# Side-chain replacements in a minibinder against a Legionella anti-anti-sigma factor

The binder covered a mostly helical surface of the Legionella anti-anti-sigma factor, where small and nonpolar residues lay among acidic and basic ones. All structures and binding effects described here are predictions, not measurements, and they may be mistaken.

Target sequence: MNSSSFIPAEHLLFTTVEAERKRLLDYCCSSTGKLLTIDLNKVSQCDSAGLAFLIEFKRLARIYNKQGKIKGITNAIFALAEFCGVDQILVEEHQE

Starting binder sequence: DKKEAFEEASRLLEEASERLEKEAKKKGKSRKLSRFAKLFASEGDKAAESKEEDPEKVVKNLRFGVRLLSNIVDYLSN

Predicted starting complex, target first:
């Protein structure tokens, strides 16, 4: 019951992101508001596939004409995102 | 042959990574997106080398990674 936020599994890795993307699509489809939110608080491991999954979330939100907000970004995830040049994408909150 | 399937999936991953690099340069994005593409390919190859994964699942994971990277290129283009 994710009435307000999508909460990914503990690992966002090459081996897990397909299952997580299936769950994410269900969340995006069932949401009735204009705001989609991912809460990364439980995520303890994130590789570049995990970053790609978060960008996929932003893409899906745009497709559904909604705002995609990511919260709970840990220092480790932000450092990886900054290294990869996608940190601005993850923290964007503007409506387009 | 599972080796052939791994090689095909790895080749597709490299092609998708190169496409992201080209889009990043075209959009004036930083060299950091080139690092993203290279890291993505490297981590995908490492995931493919896992001895504890079912070979069919390894190939599926790589093909899915290719799809994610293609979606990123699309996102950056809009």
């Amino acid at each position: 019951m994710n009435s307000s936020s999508f909460i990914p599994a503990e690992h966002l890795l090459f081996t897990t992101v397909e299952a997580e993307r299936k769950r994410l699509l269900d969340y995006c489809c069932s949401s009735t508001g204009k705001l989609l939110t991912i809460d990364l608080n439980k995520v303890s491991q994130c590789d570049s596939a995990g970053l790609a999954f978060l960008i996929e979330f932003k893409r899906l939100a745009r497709i559904y004409n909604k705002q995609g907000k990511i919260k709970g970004i840990t220092n480790a995830i932000f450092a990886l995102a900054e290294f990869c040049g996608v940190d601005q994408i993850l923290v964007e909150e503007h409506q387009e | 042959d599972k080796k052939e399937a791994f090689e095909e999936a790895s080749r597709l991953l490299e092609e998708a990574s190169e496409r992201l690099e080209k889009e990043a340069k075209k959009k004036g994005k930083s060299r950091k997106l080139s690092r993203f593409a290279k890291l993505f390919a490297s981590e995908g190859d490492k995931a493919a080398e896992s001895k504890e994964e079912d070979p069919e699942k390894v190939v599926k994971n790589l093909r899915f990674g290719v799809r994610l990277l293609s979606n990123i290129v699309d996102y950056l283009s809009n």

At the start, the binder's second helix laid Phe36 and Phe40 around target Ser48 and Ala52, and its third helix ran from Lys60, beside target Glu18, to Tyr75, beside target Arg62. Each step made replacements in the binder and was judged against the best design so far, from which it was built.

## 1. Positions 60 and 61

Lys60→Arg/Asn61→Ser had essentially no predicted effect on binding. Arg60 kept the lysine's salt bridge to target Glu18 and still lay near the like-charged Lys22. Ser61, like the asparagine, only grazed target Phe14 and Thr15. The chemistry was conserved, and the starting design was retained.

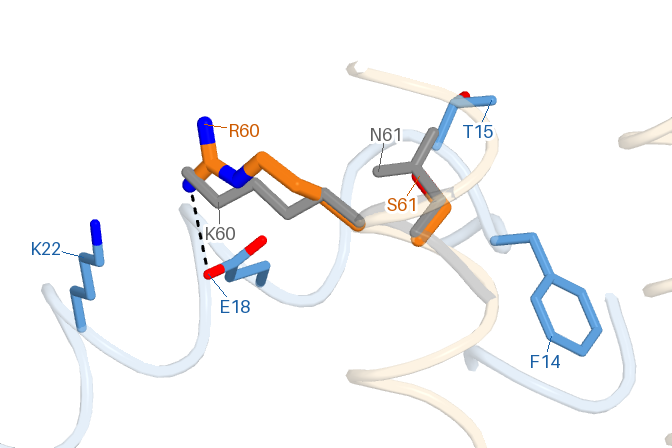
Lys60→Arg/Asn61→Ser beside target Phe14, Thr15, Glu18 and Lys22, with old side chains gray, new ones orange and target residues blue. These views use one predicted model apiece and draw its polar contacts as dashes; some don't hold up in repeat predictions, and the text doesn't count them.

## 2. Positions 40 and 61

Following Phe40→Tyr/Asn61→Asp, the complex showed improved predicted binding. Tyr40 preserved the ring's packing against target Phe14, Ser48, Ala49 and Ala52. Asp61 settled against target Thr15, although near the acidic Glu18, and binder Lys57 gained a hydrogen bond to the Thr15 backbone. Neither replacement could be credited alone, and both were carried forward.

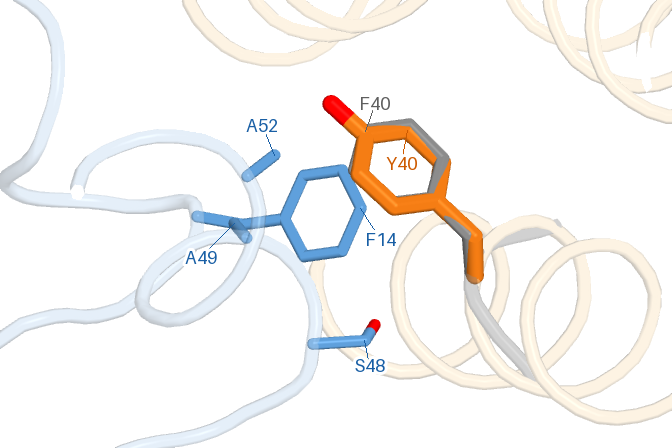
Phe40→Tyr with target Phe14, Ser48, Ala49 and Ala52.

## 3. Positions 32, 40 and 72

With Lys32→Leu/Tyr40→Trp/Ile72→Pro in place, the binder was expected to bind far worse. No reliable complex was obtained. Proline may have distorted the helix where Ile72 had met target Ala52, Ile55 and Glu56, and tryptophan may have crowded the Tyr40 site. The variant was discarded.

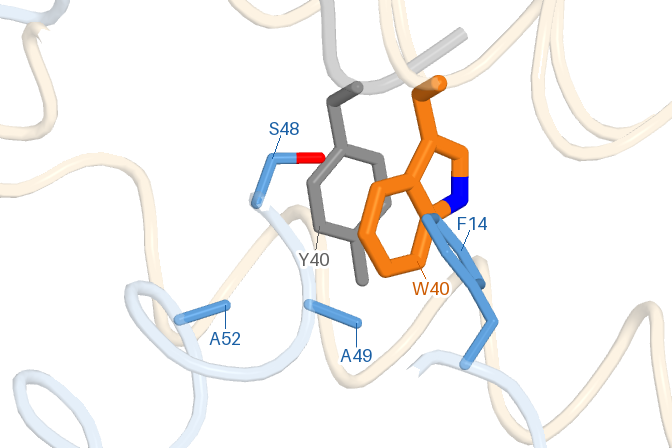
Tyr40→Trp, overlaid on the earlier design's pose, with target Phe14, Ser48, Ala49 and Ala52.

## 4. Positions 55, 61 and 72

Pro55→Ile/Asp61→Ala/Ile72→Val was about neutral for predicted binding. Binder position 55 had no stable target contact in either form, and Ala61 gave up target Thr15 but removed a charge near Glu18. Val72 lost target Glu56 while keeping Ala52 and Ile55, suggesting that a smaller branched side chain could serve. Nothing was adopted.

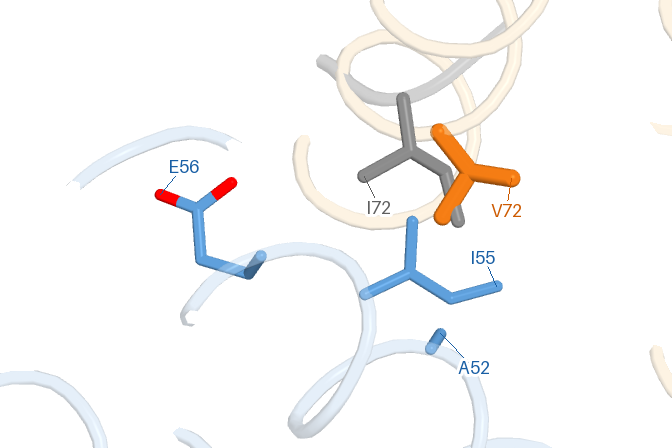
Ile72→Val with target Ala52, Ile55 and Glu56.

## 5. Positions 40 and 68

Following Tyr40→Asp/Leu68→Lys, predicted binding was severely impaired, and the binder found no dependable placement. Leu68 had rested on target Val17, Ala52, Phe53 and Glu56, and Tyr40 had also covered Ala52. Burying charges on this largely nonpolar patch was probably costly, and the pair was dropped.

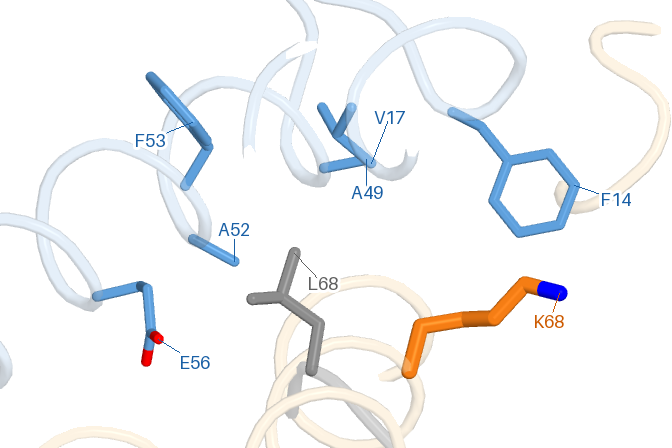
Leu68→Lys with target Phe14, Val17, Ala49, Ala52, Phe53 and Glu56.

## 6. Positions 43 and 64

With Glu43→Thr/Phe64→Val in place, the modelled binder bound less well. Thr43 kept a hydrogen bond to target Ser48 but lost the one to its backbone. Val64 reached only target Glu18, whereas the ring had also covered Val17 and Arg21. Either shortening could explain the decline, and neither was kept.

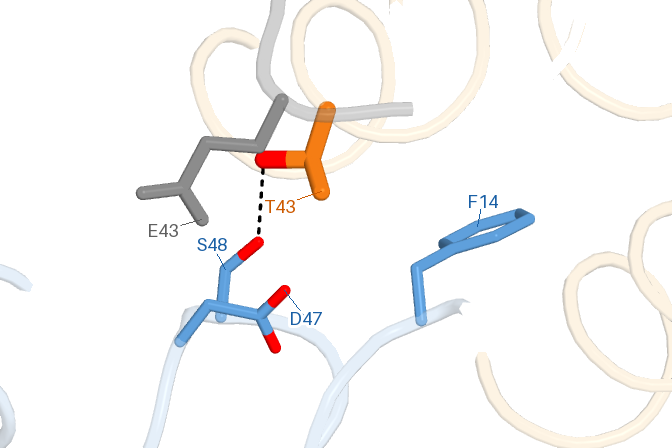
Glu43→Thr with target Phe14, Asp47 and Ser48.

## 7. Positions 60, 61 and 71

Lys60→Tyr/Asp61→Pro/Asn71→Tyr was strongly unfavorable for predicted binding. Tyr60 exchanged the salt bridge with target Glu18 for a hydrogen bond to Arg21, and Tyr71 packed on target Ile55 and Arg59 without the former hydrogen bond to Glu56. The binder shifted, perhaps because Pro61 disturbed its helix, and Phe64 left target Val17 and Glu18. The set was rejected.

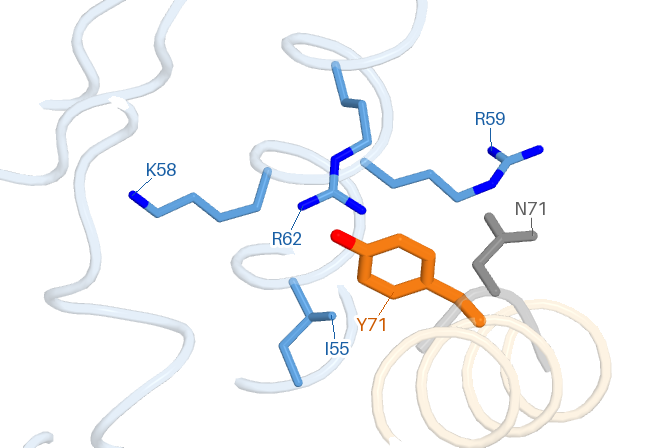
Asn71→Tyr, with the old binder overlaid on the new pose, beside target Ile55, Lys58, Arg59 and Arg62.

## 8. Positions 61, 68 and 71

Following Asp61→Tyr/Leu68→Arg/Asn71→Met, computed binding fell sharply. Arg68 abandoned the leucine's nonpolar site for a salt bridge with target Glu18, which binder Lys60 lost. Tyr61 still touched target Thr15, and Met71 lay against Glu56 without hydrogen bonding. As in step 5, a charge seemed a poor substitute for Leu68, and the variant was set aside.

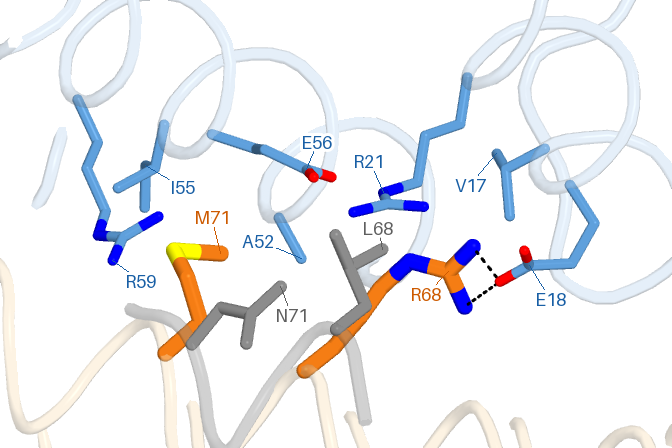
Leu68→Arg/Asn71→Met with target Val17, Glu18, Arg21, Ala52, Ile55, Glu56 and Arg59.

## 9. Positions 35 and 72

With Arg35→Phe/Ile72→Gln in place, much weaker binding was expected, and no credible arrangement emerged. Phenylalanine could not supply the arginine's hydrogen bond to the target Phe83 backbone, while glutamine brought a polar amide to the site over target Ala52 and Ile55. Either may have been responsible, and both were dropped.

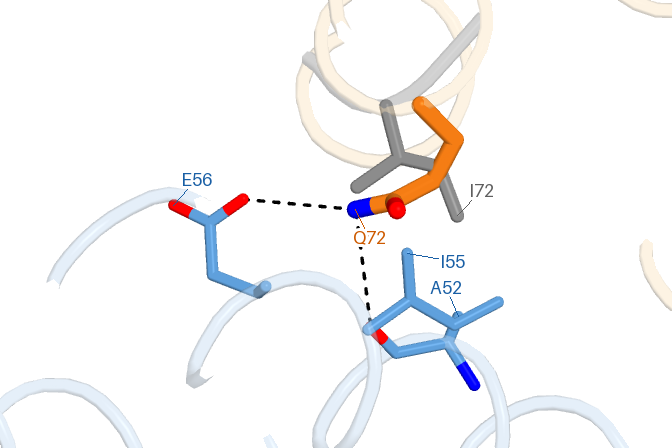
Ile72→Gln with target Ala52, Ile55 and Glu56.

## 10. Positions 43, 60 and 61

Glu43→Leu/Lys60→Glu/Asp61→Gly was unfavorable in the prediction. Leu43 packed against target Phe14, Asp47 and Ala49 but lost the hydrogen bonds to Ser48. Glu60 turned the attraction to target Glu18 into a like-charge pairing, and Gly61 left Thr15. These losses apparently outweighed the new packing, and nothing was kept.

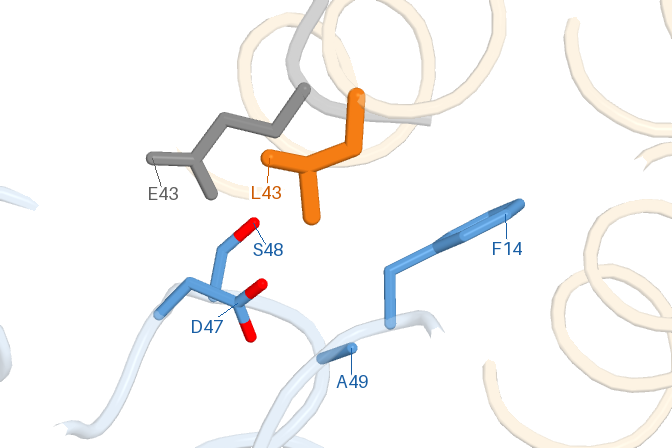
Glu43→Leu with target Phe14, Asp47, Ser48 and Ala49.

## 11. Positions 35, 47 and 71

Following Arg35→Gln/Ala47→Gly/Asn71→Asp, predicted binding was greatly impaired, with no trustworthy model of the complex. Asp71 would have set a negative charge beside target Glu56, the asparagine's hydrogen-bond partner. Gln35 may have fallen short of target Phe83, and Gly47 may have loosened the binder's helix. The variant was abandoned.

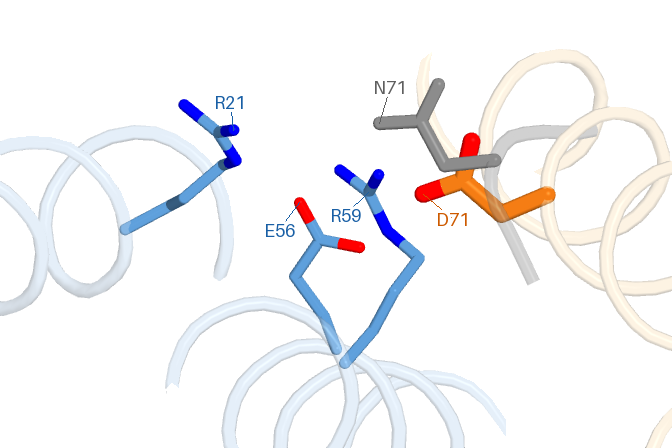
Asn71→Asp, overlaid on the earlier design's pose, with target Arg21, Glu56 and Arg59.

## 12. Positions 65 and 76

With Gly65→Asp/Leu76→Tyr in place, the binder was predicted to bind far more weakly and could not be placed with confidence. Gly65 had only brushed target Phe14, and Leu76 had rested on target Ile55. Larger side chains may have lacked room, although these sparse contacts did not explain the size of the loss. Neither was retained.

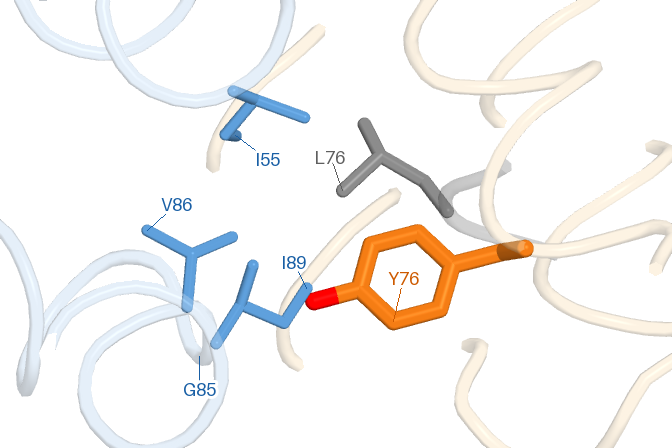
Leu76→Tyr, overlaid on the earlier design's pose, with target Ile55, Gly85, Val86 and Ile89.

## 13. Positions 32 and 43

Lys32→His/Glu43→Phe was predicted to weaken binding. His32 still lay against target Gly85. Phe43 resembled the earlier leucine, touching target Phe14, Asp47 and Ala49 without hydrogen bonding to Ser48, and binder Tyr40 lost its contact with Phe14. This again suggested that Glu43 was useful despite the nearby Asp47, and the pair was rejected.

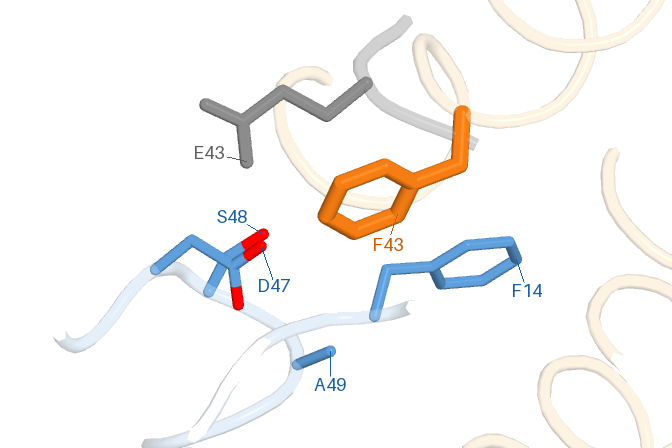
Glu43→Phe, with the old binder overlaid on the new pose, beside target Phe14, Asp47, Ser48 and Ala49.

## 14. Positions 32 and 33

Following Lys32→Arg/Leu33→Ile, the modelled complex showed improved binding. Arg32 kept the contact with target Gly85 and added a hydrogen bond to the Glu82 backbone. Ile33, like the leucine, only skimmed target Cys84, Gly85 and Val86. The new hydrogen bond was a plausible cause, though it was not isolated. Both replacements entered the best design so far.

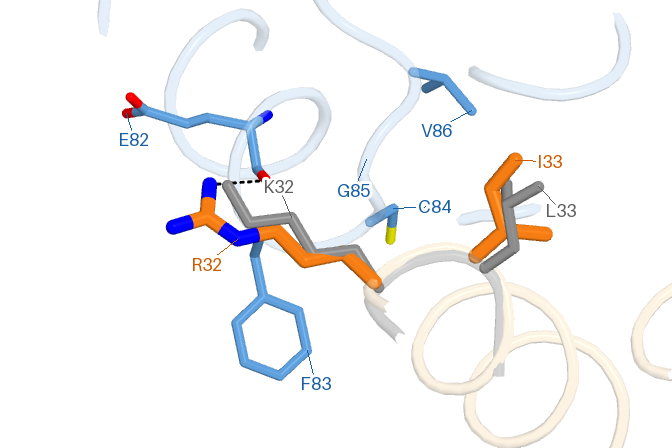
Lys32→Arg/Leu33→Ile with target Glu82, Phe83, Cys84, Gly85 and Val86.

## 15. Positions 40 and 75

With Tyr40→Phe/Tyr75→Phe in place, the binder was expected to bind about as well as before. Both rings kept their packing, Phe75 against target Ile55, Lys58, Arg59 and Arg62, although the tyrosine's hydrogen bond to target Glu96 disappeared. The hydroxyl groups thus seemed to matter little. The best design so far was unchanged.

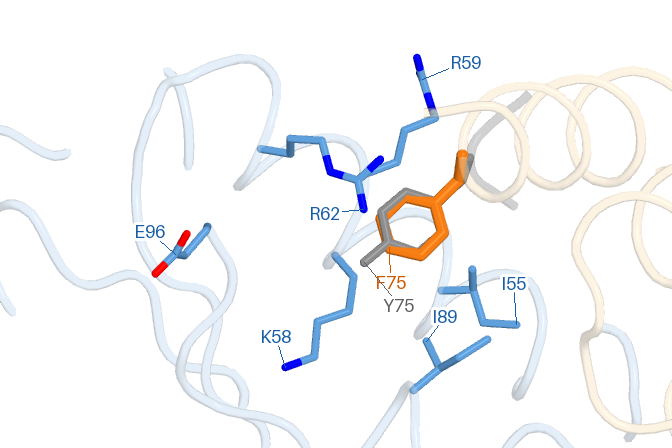
Tyr75→Phe with target Ile55, Lys58, Arg59, Arg62, Ile89 and Glu96.

## 16. Positions 35, 40 and 61

Arg35→Lys/Tyr40→Lys/Asp61→Leu was highly unfavorable for predicted binding and left the binder's position unresolved. Lys40 put a charge where a ring had covered target Phe14, Ala49 and Ala52, echoing step 5. Lys35 may also have failed to reproduce the arginine's hold on target Phe83. The set was discarded.

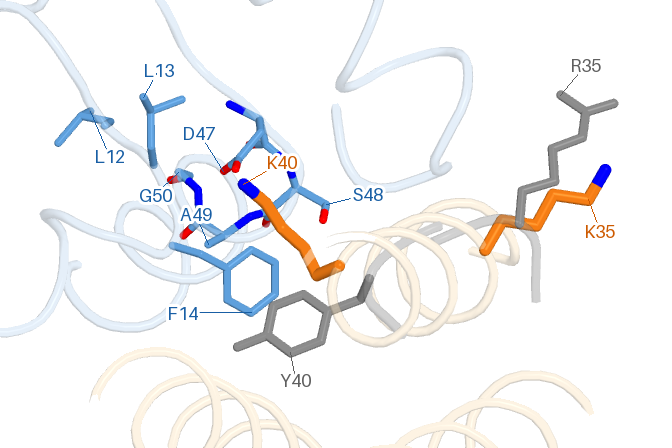
Tyr40→Lys/Arg35→Lys, overlaid on the earlier design's pose, with target Leu12, Leu13, Phe14, Asp47, Ser48, Ala49 and Gly50.

## 17. Positions 40, 64 and 71

Following Tyr40→Met/Phe64→His/Asn71→Ser, computed binding was much poorer. Met40 no longer reached target Phe14, and His64 lost target Arg21 while gaining a hydrogen bond to the Glu18 backbone. Ser71 still hydrogen bonded to target Glu56. Reduced aromatic packing may have contributed, and none of the replacements was adopted.

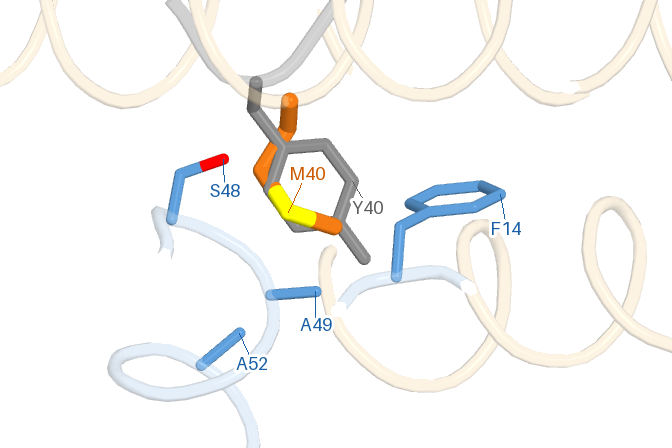
Tyr40→Met with target Phe14, Ser48, Ala49 and Ala52.

## 18. Positions 32, 33 and 75

With Arg32→Leu/Ile33→Glu/Tyr75→Met in place, far weaker binding was predicted. Leu32 lost the hydrogen bond to the target Glu82 backbone, and Glu33 made no lasting contact. Met75 touched only target Arg59, giving up Ile55, Lys58 and Arg62. Both helices appeared to lose their grip at this end of the interface, and the variant was dropped.

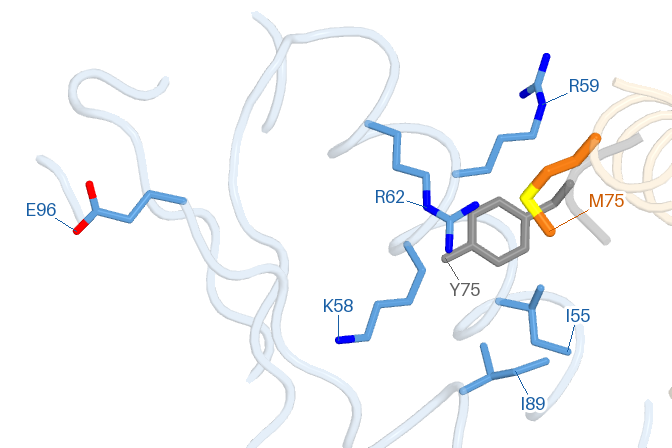
Tyr75→Met with target Ile55, Lys58, Arg59, Arg62, Ile89 and Glu96.

## 19. Positions 30, 71 and 75

Ser30→Asp/Asn71→Phe/Tyr75→Phe was favorable for predicted binding. Asp30, in a binder loop, made firmer contact with target Gly85. Phe71 gave up the hydrogen bond to target Glu56 but packed across Arg21, Glu56 and Arg59, whose long side chains can support a ring. Phe75 added target Ile89. Because Tyr75→Phe had been part of the neutral step 15, the gain more likely involved position 30 or 71. All were carried forward.

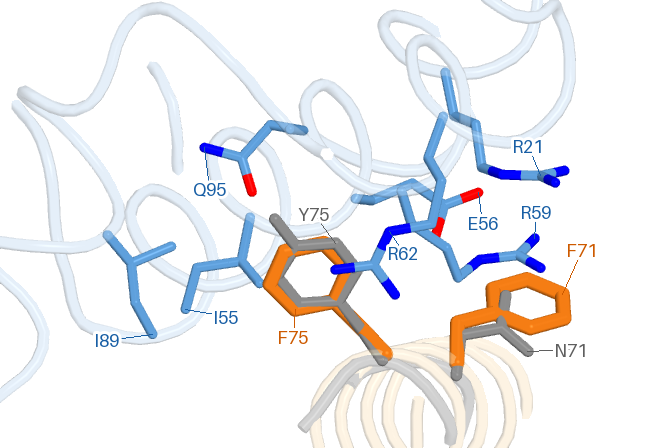
Tyr75→Phe/Asn71→Phe with target Arg21, Ile55, Glu56, Arg59, Arg62, Ile89 and Gln95.

## The resulting design and the target's preferences

The best design overall came from step 19 and carried Ser30→Asp/Lys32→Arg/Leu33→Ile/Phe40→Tyr/Asn61→Asp/Asn71→Phe/Tyr75→Phe. It was predicted to bind far better than the starting design, with a confidently modelled interface.

Final binder sequence: DKKEAFEEASRLLEEASERLEKEAKKKGKDRRISRFAKLYASEGDKAAESKEEDPEKVVKDLRFGVRLLSFIVDFLSN

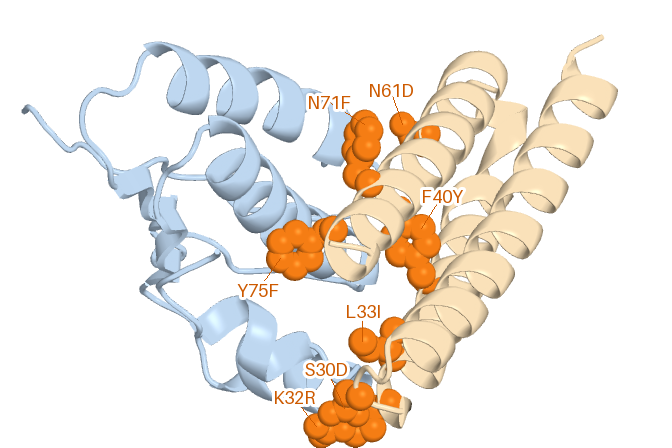
The whole final complex, with the target pale blue, the binder pale orange and the side chains that differ from the start as orange spheres.

Since replacements were always made in groups, the preferences of single positions remain inferences. The predictions favored a nonpolar core around target Ala52 and Ile55, formed by binder Phe36 (never varied), tyrosine or phenylalanine at 40, leucine at 68, and isoleucine or valine at 72. They also favored rings along the third helix: phenylalanine at 64 over target Val17 and Arg21, and phenylalanine or tyrosine at 75 against Ile55 and Arg62. Phenylalanine suited position 71, although tyrosine there belonged to a much poorer variant.

Around this core, the predictions favored arginines at binder 32 and 35 for the target Glu82 and Phe83 backbones, glutamate at 43 for target Ser48, and lysine or arginine at 60 for target Glu18. In the final model, Arg32 also paired with target Asp87, and Asp74 with target Arg59. The predictions disfavored variants with charges at 40 or 68, proline within the third helix, an acid facing target Glu18 from 60 or Glu56 from 71, larger residues at 65 and 76 together, or methionine in place of the rings at 40 and 75.